# Antibody variants against a Streptomyces WXG100 protein

The target is a WXG100 family type VII secretion target from Streptomyces.

Target sequence: MPGLTRSEESATRNGISSTEEAFSNIQVCRQDVENTKMNLGNSYGGSDGKKYQELLQQWDDQAEVISKNLNDVISTLNETLRQNNLTQGSQQEAVDQEFSQAQSIFDSLRG

Starting antibody Fv, with heavy chain (HC) and light chain (LC) each numbered sequentially: VH: EVTLKESGPALVKPTQTLTLTCTFSGFSLSQKRVAVGWIRQPPGKALEWLANIDKDDEKSYNPSLKNRLTISKDTSKNQVVLTMTNMDPVDTATYYCARKLDDRYDVWGQGTMVTVSS VL: DIQMTQSPSSLSASVGDRVTITCLASEDVYFWLAWYQQKPGKAPKLLIYAARVLQSGVPSRFSGSGSGTDYTLTISSLQPEDFATYYCQQGDKTPYTFGGGTKVEIK

Predicted structure:
Amino acid sequence: MPGLTRSEESATRNGISSTEEAFSNIQVCRQDVENTKMNLGNSYGGSDGKKYQELLQQWDDQAEVISKNLNDVISTLNETLRQNNLTQGSQQEAVDQEFSQAQSIFDSLRG
Amino acid sequence: EVTLKESGPALVKPTQTLTLTCTFSGFSLSQKRVAVGWIRQPPGKALEWLANIDKDDEKSYNPSLKNRLTISKDTSKNQVVLTMTNMDPVDTATYYCARKLDDRYDVWGQGTMVTVSS
Amino acid sequence: DIQMTQSPSSLSASVGDRVTITCLASEDVYFWLAWYQQKPGKAPKLLIYAARVLQSGVPSRFSGSGSGTDYTLTISSLQPEDFATYYCQQGDKTPYTFGGGTKVEIK
Repeated sequence: MPGLTRSEESATRNGISSTEEAFSNIQVCRQDVENTKMNLGNSYGGSDGKKYQELLQQWDDQAEVISKNLNDVISTLNETLRQNNLTQGSQQEAVDQEFSQAQSIFDSLRG
Repeated sequence: EVTLKESGPALVKPTQTLTLTCTFSGFSLSQKRVAVGWIRQPPGKALEWLANIDKDDEKSYNPSLKNRLTISKDTSKNQVVLTMTNMDPVDTATYYCARKLDDRYDVWGQGTMVTVSS
Repeated sequence: DIQMTQSPSSLSASVGDRVTITCLASEDVYFWLAWYQQKPGKAPKLLIYAARVLQSGVPSRFSGSGSGTDYTLTISSLQPEDFATYYCQQGDKTPYTFGGGTKVEIK
């Protein structure tokens, strides 16, 4: 049965590692956002503070969706390594798409 | 500062209904990512999840116990109440309430020991 | 239901040792995996969430790793205050199940 070349397997493992790092970084950012939401409620309540809390909640909704998508991609790539049967190109494209979405969410907070 | 505290009877007879109250402060159960859950631990044994309740009154129960468990909340009092029917000596455990933030229980109450015996 | 199997169930170690505890899930938990420390008579304390993220206030000698069904808690240099029981817990789907625990004892 033909399998991935050593080069293709290495690229797949690097893609998994990068995607795992992105997932973890998103969770750290989600905690920082949650802390900011709580601090706004304690320090500056008015209508502007409440609107900013709502924006941060909308950001977290998107971060959660991306987190689930990253998990699905990681699971698919791990299965591919175990089976050694799938083309590497289509899986790398899925990883690249999720990275772009994650970066866009981070950039929207820096705005 | 986030705190939770369990209250309820220390001794319950078999077949009776247990009612435990979790009173919390430092957070609101109106936040999207937040829930309150109940976890128990029999003496010398592992932790067992019982139930969660969130801001939308969405409830989840351990399916092995769901016929016996009811969870409810009183948001105005910052309280969550767990009711467990038909208590048996095997239900003797320390009962914890805890704040669930997304996928984890990040703050726990000190626990309350409930003994079920004749 | 996702079953969580911890190994070992207990271990003896000396101060300064590297300790590794494993947690095996019966199906993929997608990194929604937490580690807790519990000392006798105390409530559990969250150490690590999302498989790898260190909870605020937890010493950096604690780390988490793994993916899919296999997850690991590592204590890089065991300290006297680390003698406790450790539990993993999956937060992916109900029922949110805990591992059976790993008791870490002084040698």

All structures and binding outcomes here come from a prediction model, not from measurement.

## HC CDR3 and the LC framework

The first variant, HC D103->T, ranks worse than the starting design, which remains the current lead. D103 sits in CDR3 and has no lasting contact with the target, yet with threonine there the model cannot place the antibody reliably. The aspartate may help shape the loop, but the contacts do not explain the result.

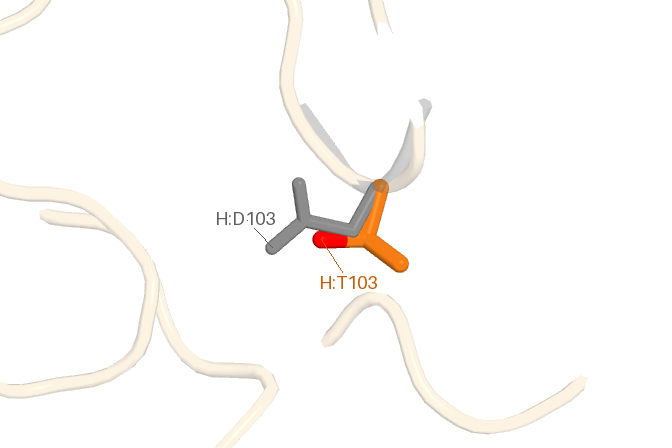
HC D103->T, with the old side chain gray and the new one orange; target residues, blue in these close-ups, are too distant to appear here. Throughout, dashed lines are the polar contacts of just the one model drawn; a bond that most other predictions lack is treated as absent in the text.

LC Y49->T, in the framework just before CDR2, also ranks worse. The tyrosine only grazes target Q27 and Q31, and the threonine variant has no dependable binding geometry to compare with it. A ring at this edge could be supporting neighbouring loops in a way that a short, branched side chain cannot.

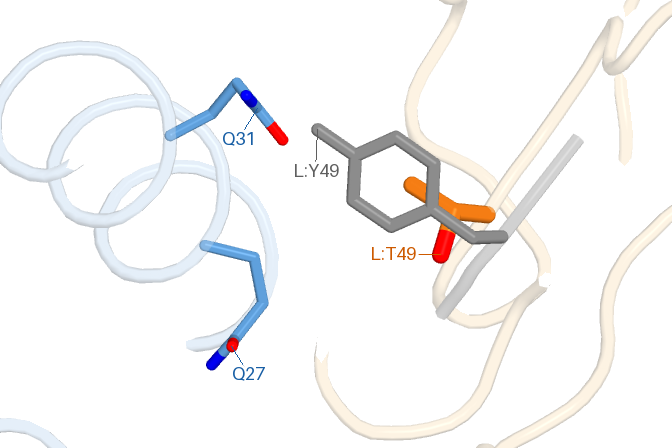
LC Y49->T beside target Q27 and Q31.

## The CDR1 loops

Pairing HC R33->H with LC W32->E, one swap in each CDR1, gives a variant that ranks worse. In the current lead, HC R33 forms salt bridges with target E34 and D60 and hydrogen bonds to the backbone of target R30, despite their like charges. LC W32 rests against target F23 and Q27. The variant gives up a long cation and a broad aromatic face together, and its placement becomes uncertain. Neither swap can be blamed separately.

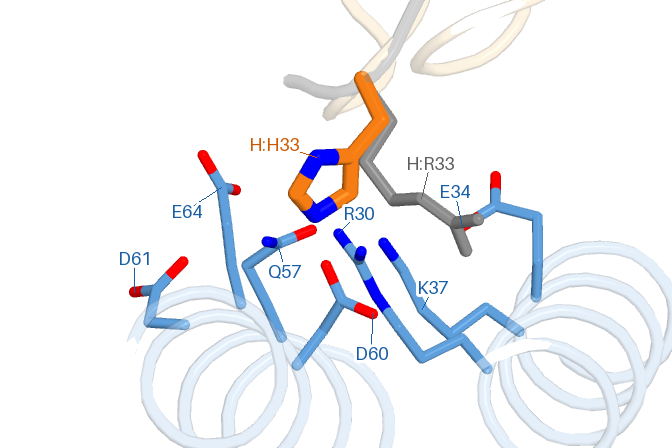
HC R33->H, laid onto the earlier design's pose, near target R30, E34, D60, D61 and E64.

On its own, LC W32->M ranks worse as well. Methionine is still hydrophobic, but it offers a flexible chain where tryptophan presents a flat ring to target F23 and Q27. The model settles on no convincing complex, so lost packing is only a plausible explanation.

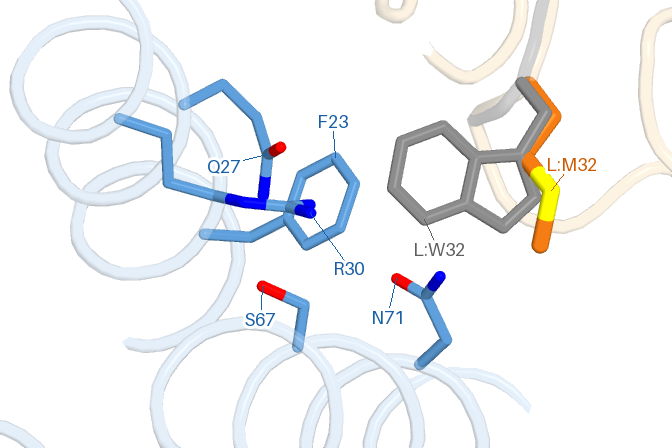
LC W32->M, laid onto the earlier design's pose, with target F23, Q27, R30, S67 and N71.

One position earlier in the loop, LC F31->L ranks far better and becomes the current lead. The phenylalanine lies against target E20, F23 and I74, whereas the leucine keeps only the contact with F23. Meanwhile, framework residue LC S67 gains a hydrogen bond to target E20. The smaller side chain may let the light chain settle more comfortably while still covering the hydrophobic target F23. Touching more of the target does not necessarily make a side chain a better fit.

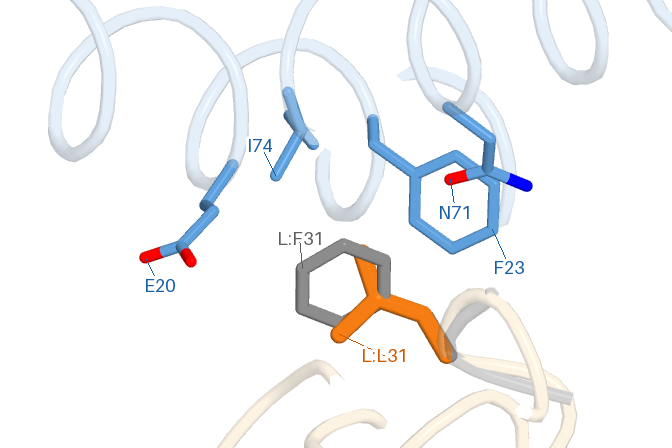
LC F31->L among target E20, F23, N71 and I74.

Repeated on this new background, LC W32->M ranks far worse than the current lead. Here the tryptophan packs against target F23, Q27 and S67, while the methionine merely brushes target N71. The heavy chain is affected too: HC K32 gains a salt bridge to target E64, and HC R33 stops packing against target E34. This suggests that, in this background, the ring helps set how the whole antibody sits.

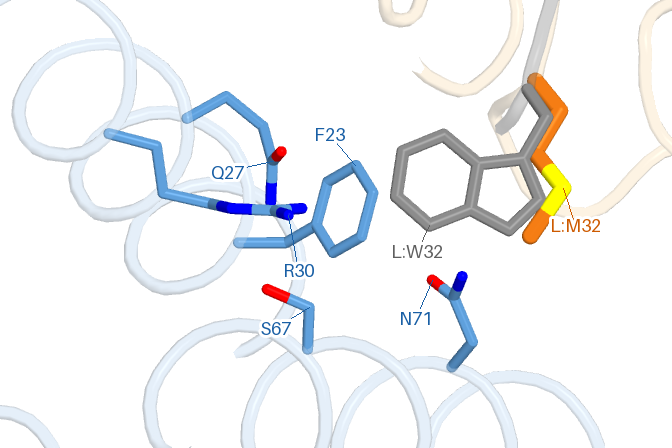
LC W32->M with target F23, Q27, R30, S67 and N71.

## Along the target helix from F23 to M38

The framework swap LC Y49->K ranks worse. Lysine turns the tyrosine's glancing contact with target Q31 into a hydrogen bond, and LC V53 picks up target Q27. However, HC R104 loses its own hydrogen bond to target Q31, LC W32 comes off target Q27, and HC R33 no longer packs against target E34. The lysine may simply be competing for a partner that the heavy chain already uses, at a cost to the surrounding fit.

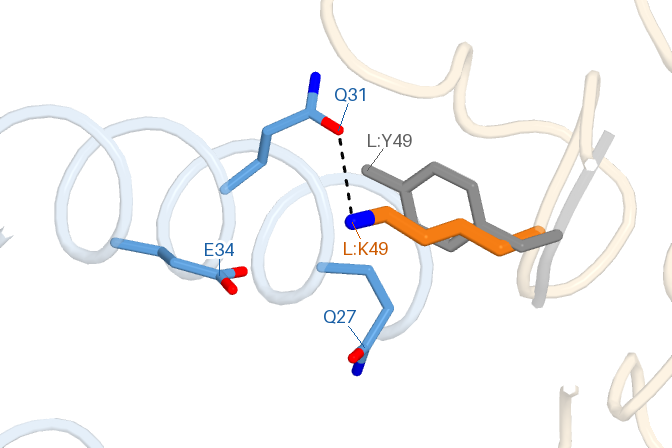
LC Y49->K near target Q27, Q31 and E34.

With HC V34->M in CDR1, the design ranks better, and the swap joins LC L31 in the current lead. Valine makes no consistent contact with the target, but the longer methionine reaches target E34. Across the interface, LC V53 adds packing against target S24. Reach is the likely advantage, since even a glutamate has a hydrocarbon stem for a flexible, nonpolar side chain to lean on.

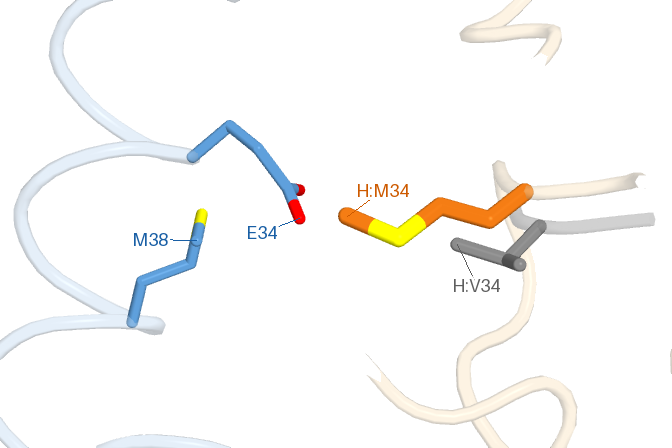
HC V34->M beside target E34 and M38.

The next variant combines HC R104->G in CDR3 with LC Y30->L in CDR1 and ranks far worse. Glycine cannot replace the arginine's hydrogen bond to target Q31. The tyrosine packs against target N71 and makes a backbone hydrogen bond with it, while leucine only skims target N71 and S75. LC Y49 now bonds to and packs against target Q31, but HC R33 loses its bond to the backbone of target R30. Both swaps remove anchoring contacts, and their shares of the decline cannot be separated.

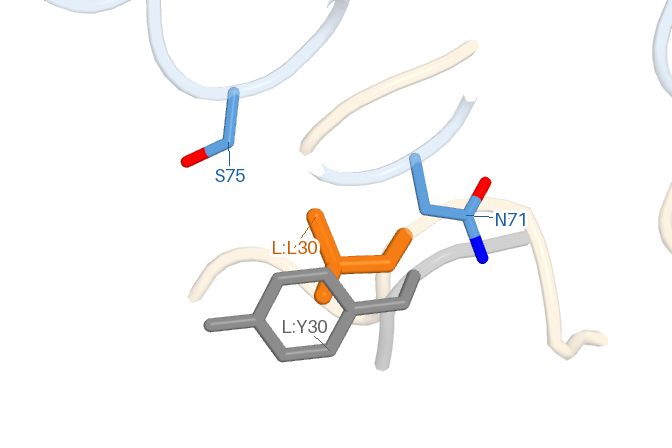
LC Y30->L with target N71 and S75.

LC W32->I ranks worse than the current lead. Like methionine, isoleucine gives up the packing against target F23 and Q27 and is left just touching target N71. LC Y30 gains contact with target S75, without making up the difference. Hydrophobicity alone seems a poor substitute for the ring in this setting.

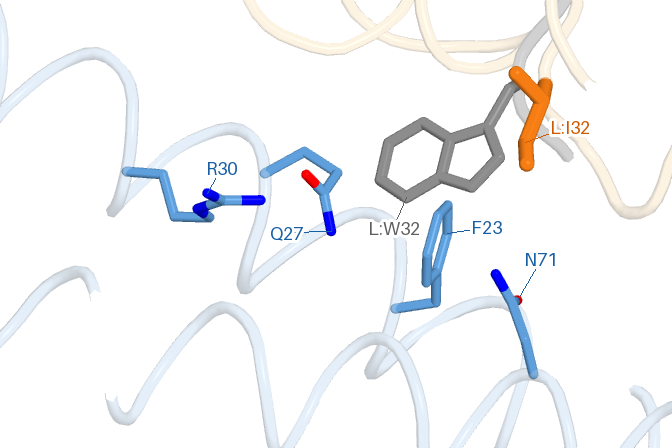
LC W32->I near target F23, Q27, R30 and N71.

Exchanging one basic residue for another, HC R33->K, also ranks worse. Lysine keeps the salt bridge and packing with target D60 and still sits near the positive target R30. It loses the salt bridge to target E34 and the hydrogen bond to the target R30 backbone. Arginine's forked guanidinium group can serve several partners at once, which probably matters in this arrangement of the loops.

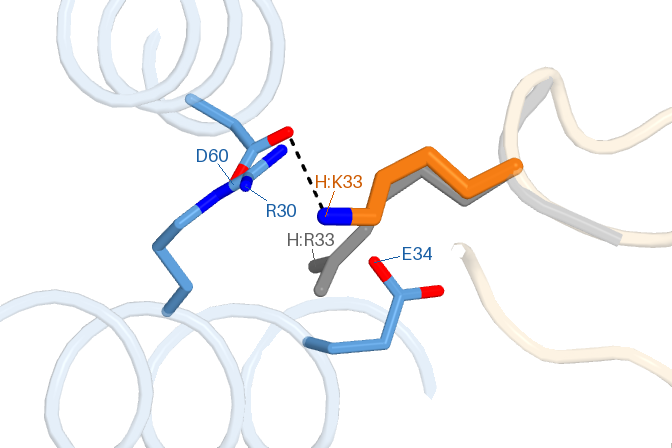
HC R33->K with target R30, E34 and D60.

Together, HC R99->M at the base of CDR3 and LC V53->M in CDR2 rank far worse. The arginine has only a marginal contact with target M38, and its replacement has no stable one. LC M53 retains the valine's packing against target S24 and V28 and adds Q27, while HC M34 gains target M38. These contacts do not account for the drop. HC R99 might support the antibody's own structure, or LC M53 might fit poorly, but the pair cannot distinguish these possibilities.

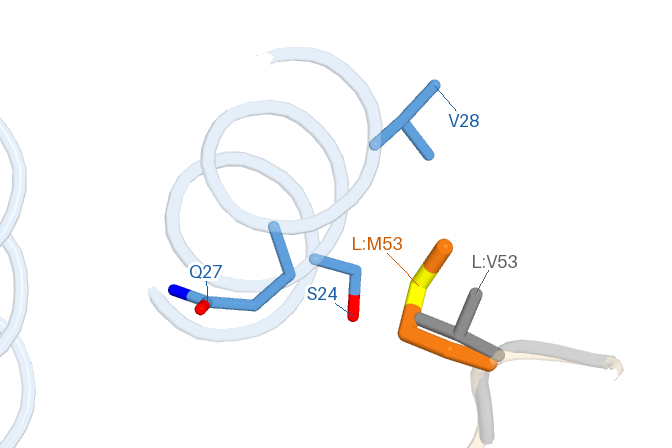
LC V53->M, with the old binder laid onto the new pose, beside target S24, Q27 and V28.

## HC CDR3 and the LC loops

A variant carrying HC D102->W in CDR3 and LC Y30->K in CDR1 ranks better, and both swaps pass into the current lead. The aspartate's salt bridge to target R30 gives way to a tryptophan lying across target R30, Q31 and E34. LC K30 preserves the tyrosine's packing and backbone hydrogen bond with target N71, so those contacts do not require a ring.

The contacts of HC CDR1 rearrange as well. HC Q31 now packs against and hydrogen bonds to target K37. HC R33 gains a salt bridge to target D61, while losing its bridge to target E34, its packing against target D60 and its bond to the target R30 backbone. A broad ring covering the stems of long polar side chains is an attractive explanation for the gain, but neither swap is tested alone.

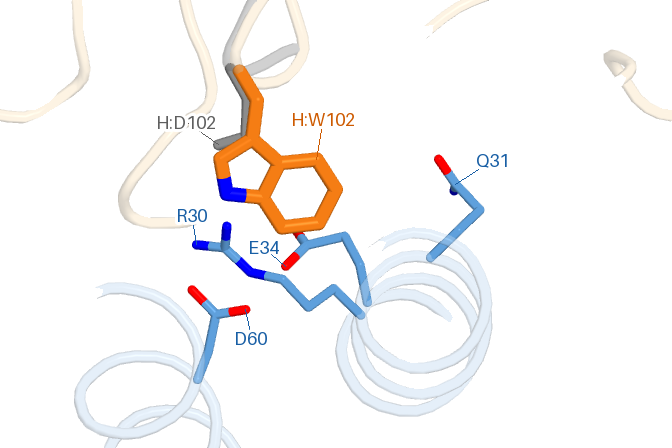
HC D102->W among target R30, Q31, E34 and D60.

Combining HC L101->D in CDR3 with LC V53->M ranks far worse. In the current lead, the leucine lightly touches target Q31 and the valine sits against target S24 and V28. The variant yields no trustworthy arrangement of the complex. An aspartate could be costly if the leucine's site is sheltered from water. However, LC V53->M has now appeared in two pairs that rank far worse, so it also remains suspect.

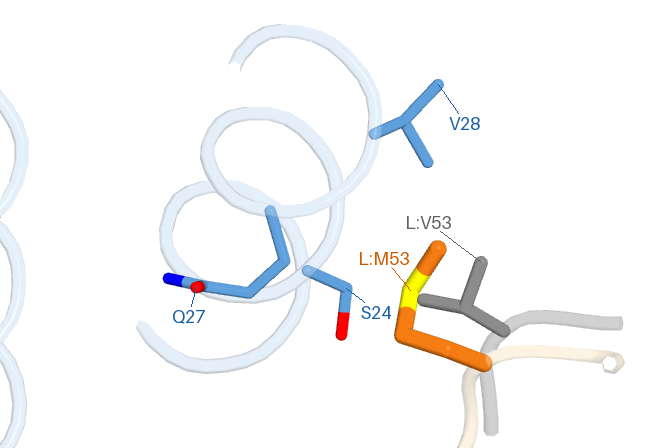
LC V53->M near target S24, Q27 and V28.

When LC L31->N in CDR1 comes with LC R52->Y in CDR2, the design ranks worse. Asparagine keeps the leucine's contact with target F23 and adds packing and a hydrogen bond with target N71. Where the arginine lies against target E20 and S24, tyrosine contacts target E20 and F23 and hydrogen bonds to E20. LC W32 also gains target S67, and LC A50 gains target F23. The added contacts leave the outcome unexplained, although burying a polar amide or removing a positive charge near target E20 could each carry a cost.

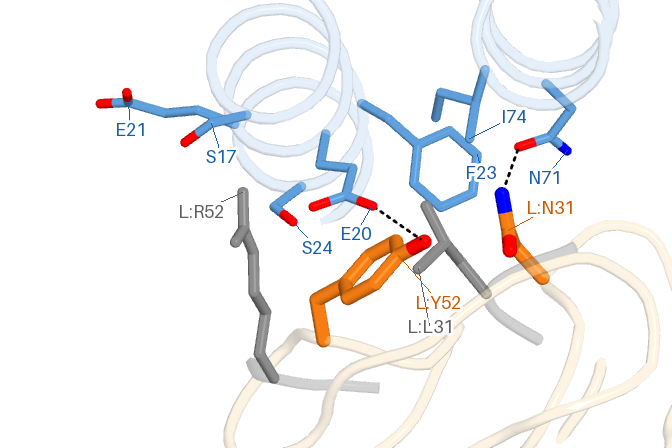
LC L31->N and LC R52->Y, with target residues including E20, F23, S24 and N71.

## Back to the CDR1 loops

HC R33->H, now made alone, ranks about the same as the current lead and is not carried forward. In this background the arginine forms salt bridges with target D60, D61 and E64, packs against E64, and remains close to target R30. Histidine makes just a hydrogen bond to target D60. Perhaps the salt bridges are worth little once the cost of shedding water and the repulsion from target R30 are included.

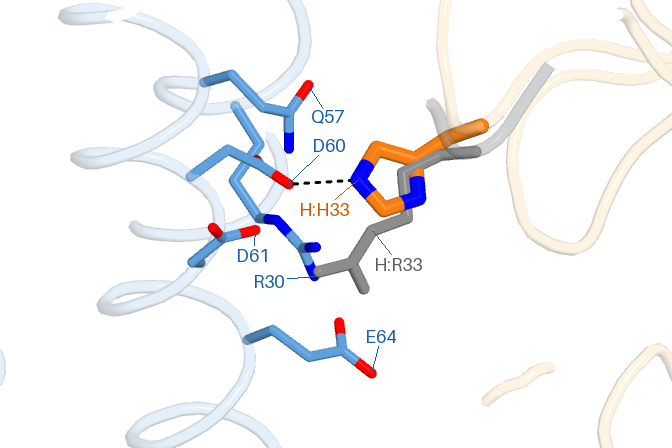
HC R33->H with target R30, Q57, D60, D61 and E64.

LC W32->S leaves the ranking essentially unchanged, and the current lead keeps its tryptophan. Serine loses the packing against target F23 and Q27 and finds no regular partner. LC L31 gains contact with target E20, while LC K30 stops packing against target N71. Given the earlier swaps here, the interface may have become less dependent on this ring since HC W102 and LC K30 arrived. Serine is not tried in the earlier backgrounds, though, so it could also simply be better tolerated than methionine or isoleucine.

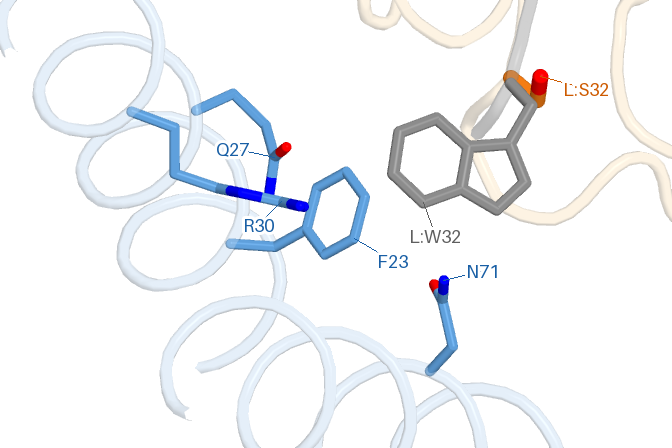
LC W32->S near target F23, Q27, R30 and N71.

Tried again, HC R33->K ranks roughly level with the current lead, which stays as it is. Lysine makes only fleeting contact with target E64 in place of the arginine's salt bridges, and HC M34 loses its packing against target M38. The identical swap ranks worse in the earlier background, where arginine also engages target E34 and the target R30 backbone. The value of this side chain appears to depend on its surroundings.

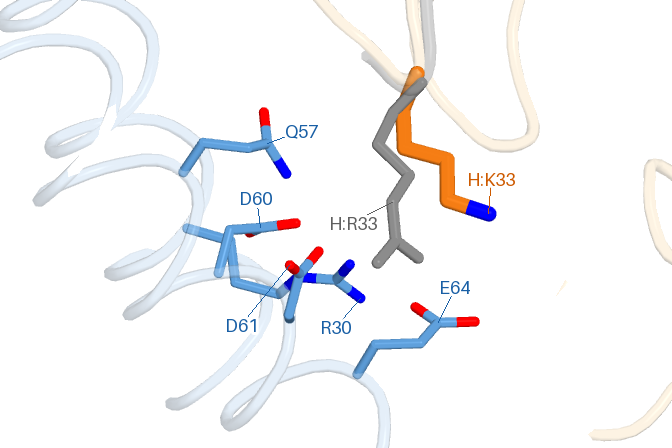
HC R33->K beside target R30, Q57, D60, D61 and E64.

## The interface as a whole

The best design carries LC F31->L, HC V34->M, HC D102->W and LC Y30->K. It ranks far better than the start, and its interface is predicted with confidence.

Its sequence: VH: EVTLKESGPALVKPTQTLTLTCTFSGFSLSQKRMAVGWIRQPPGKALEWLANIDKDDEKSYNPSLKNRLTISKDTSKNQVVLTMTNMDPVDTATYYCARKLWDRYDVWGQGTMVTVSS VL: DIQMTQSPSSLSASVGDRVTITCLASEDVKLWLAWYQQKPGKAPKLLIYAARVLQSGVPSRFSGSGSGTDYTLTISSLQPEDFATYYCQQGDKTPYTFGGGTKVEIK

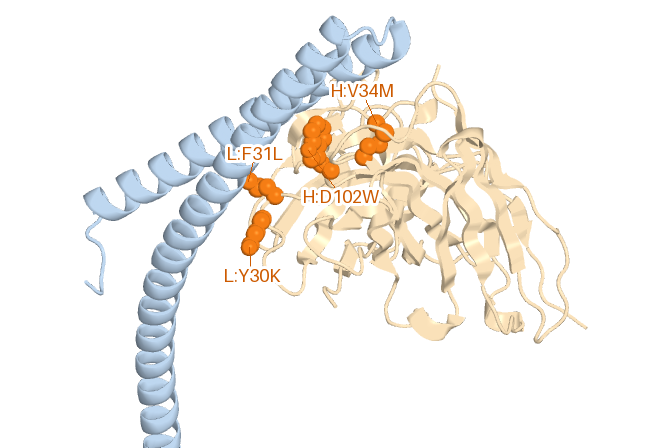
The whole final complex, with the target pale blue, the antibody pale orange and the side chains that differ from the start as orange spheres.

On the light chain, the predictions favor a modest hydrophobic side chain against target F23, with leucine at LC 31 giving the clearest single gain. Around it, LC A50, R52 and V53 cover target E20, S24, Q27 and V28, and LC S67 hydrogen bonds to target E20. LC D28 bonds to target S75, while LC 30 holds target N71 with either tyrosine or lysine. Tryptophan is the best-supported choice at LC 32, although serine is tolerated in the final background.

On the heavy chain, they favor side chains that reach and cover the stretch from target R30 to M38. That means methionine at HC 34, which ends up against target M38, and tryptophan at HC 102, supported only in combination with LC K30. Hydrogen bonds from HC Q31 to target K37 and from HC R104 to target Q31 accompany this packing. Basic HC K32 and R33 face the acidic patch of target D60, D61 and E64, though histidine or lysine at HC 33 does about as well in the final design.

The predictions argue against threonine at HC 103, threonine or lysine at LC 49, and methionine or isoleucine at LC 32. Paired swaps also counsel caution in replacing HC R99, L101 or R104, lengthening LC V53, or combining a polar LC 31 with tyrosine at LC 52. Several of these residues scarcely touch the target, so a sparse set of contacts does not make a position free to change.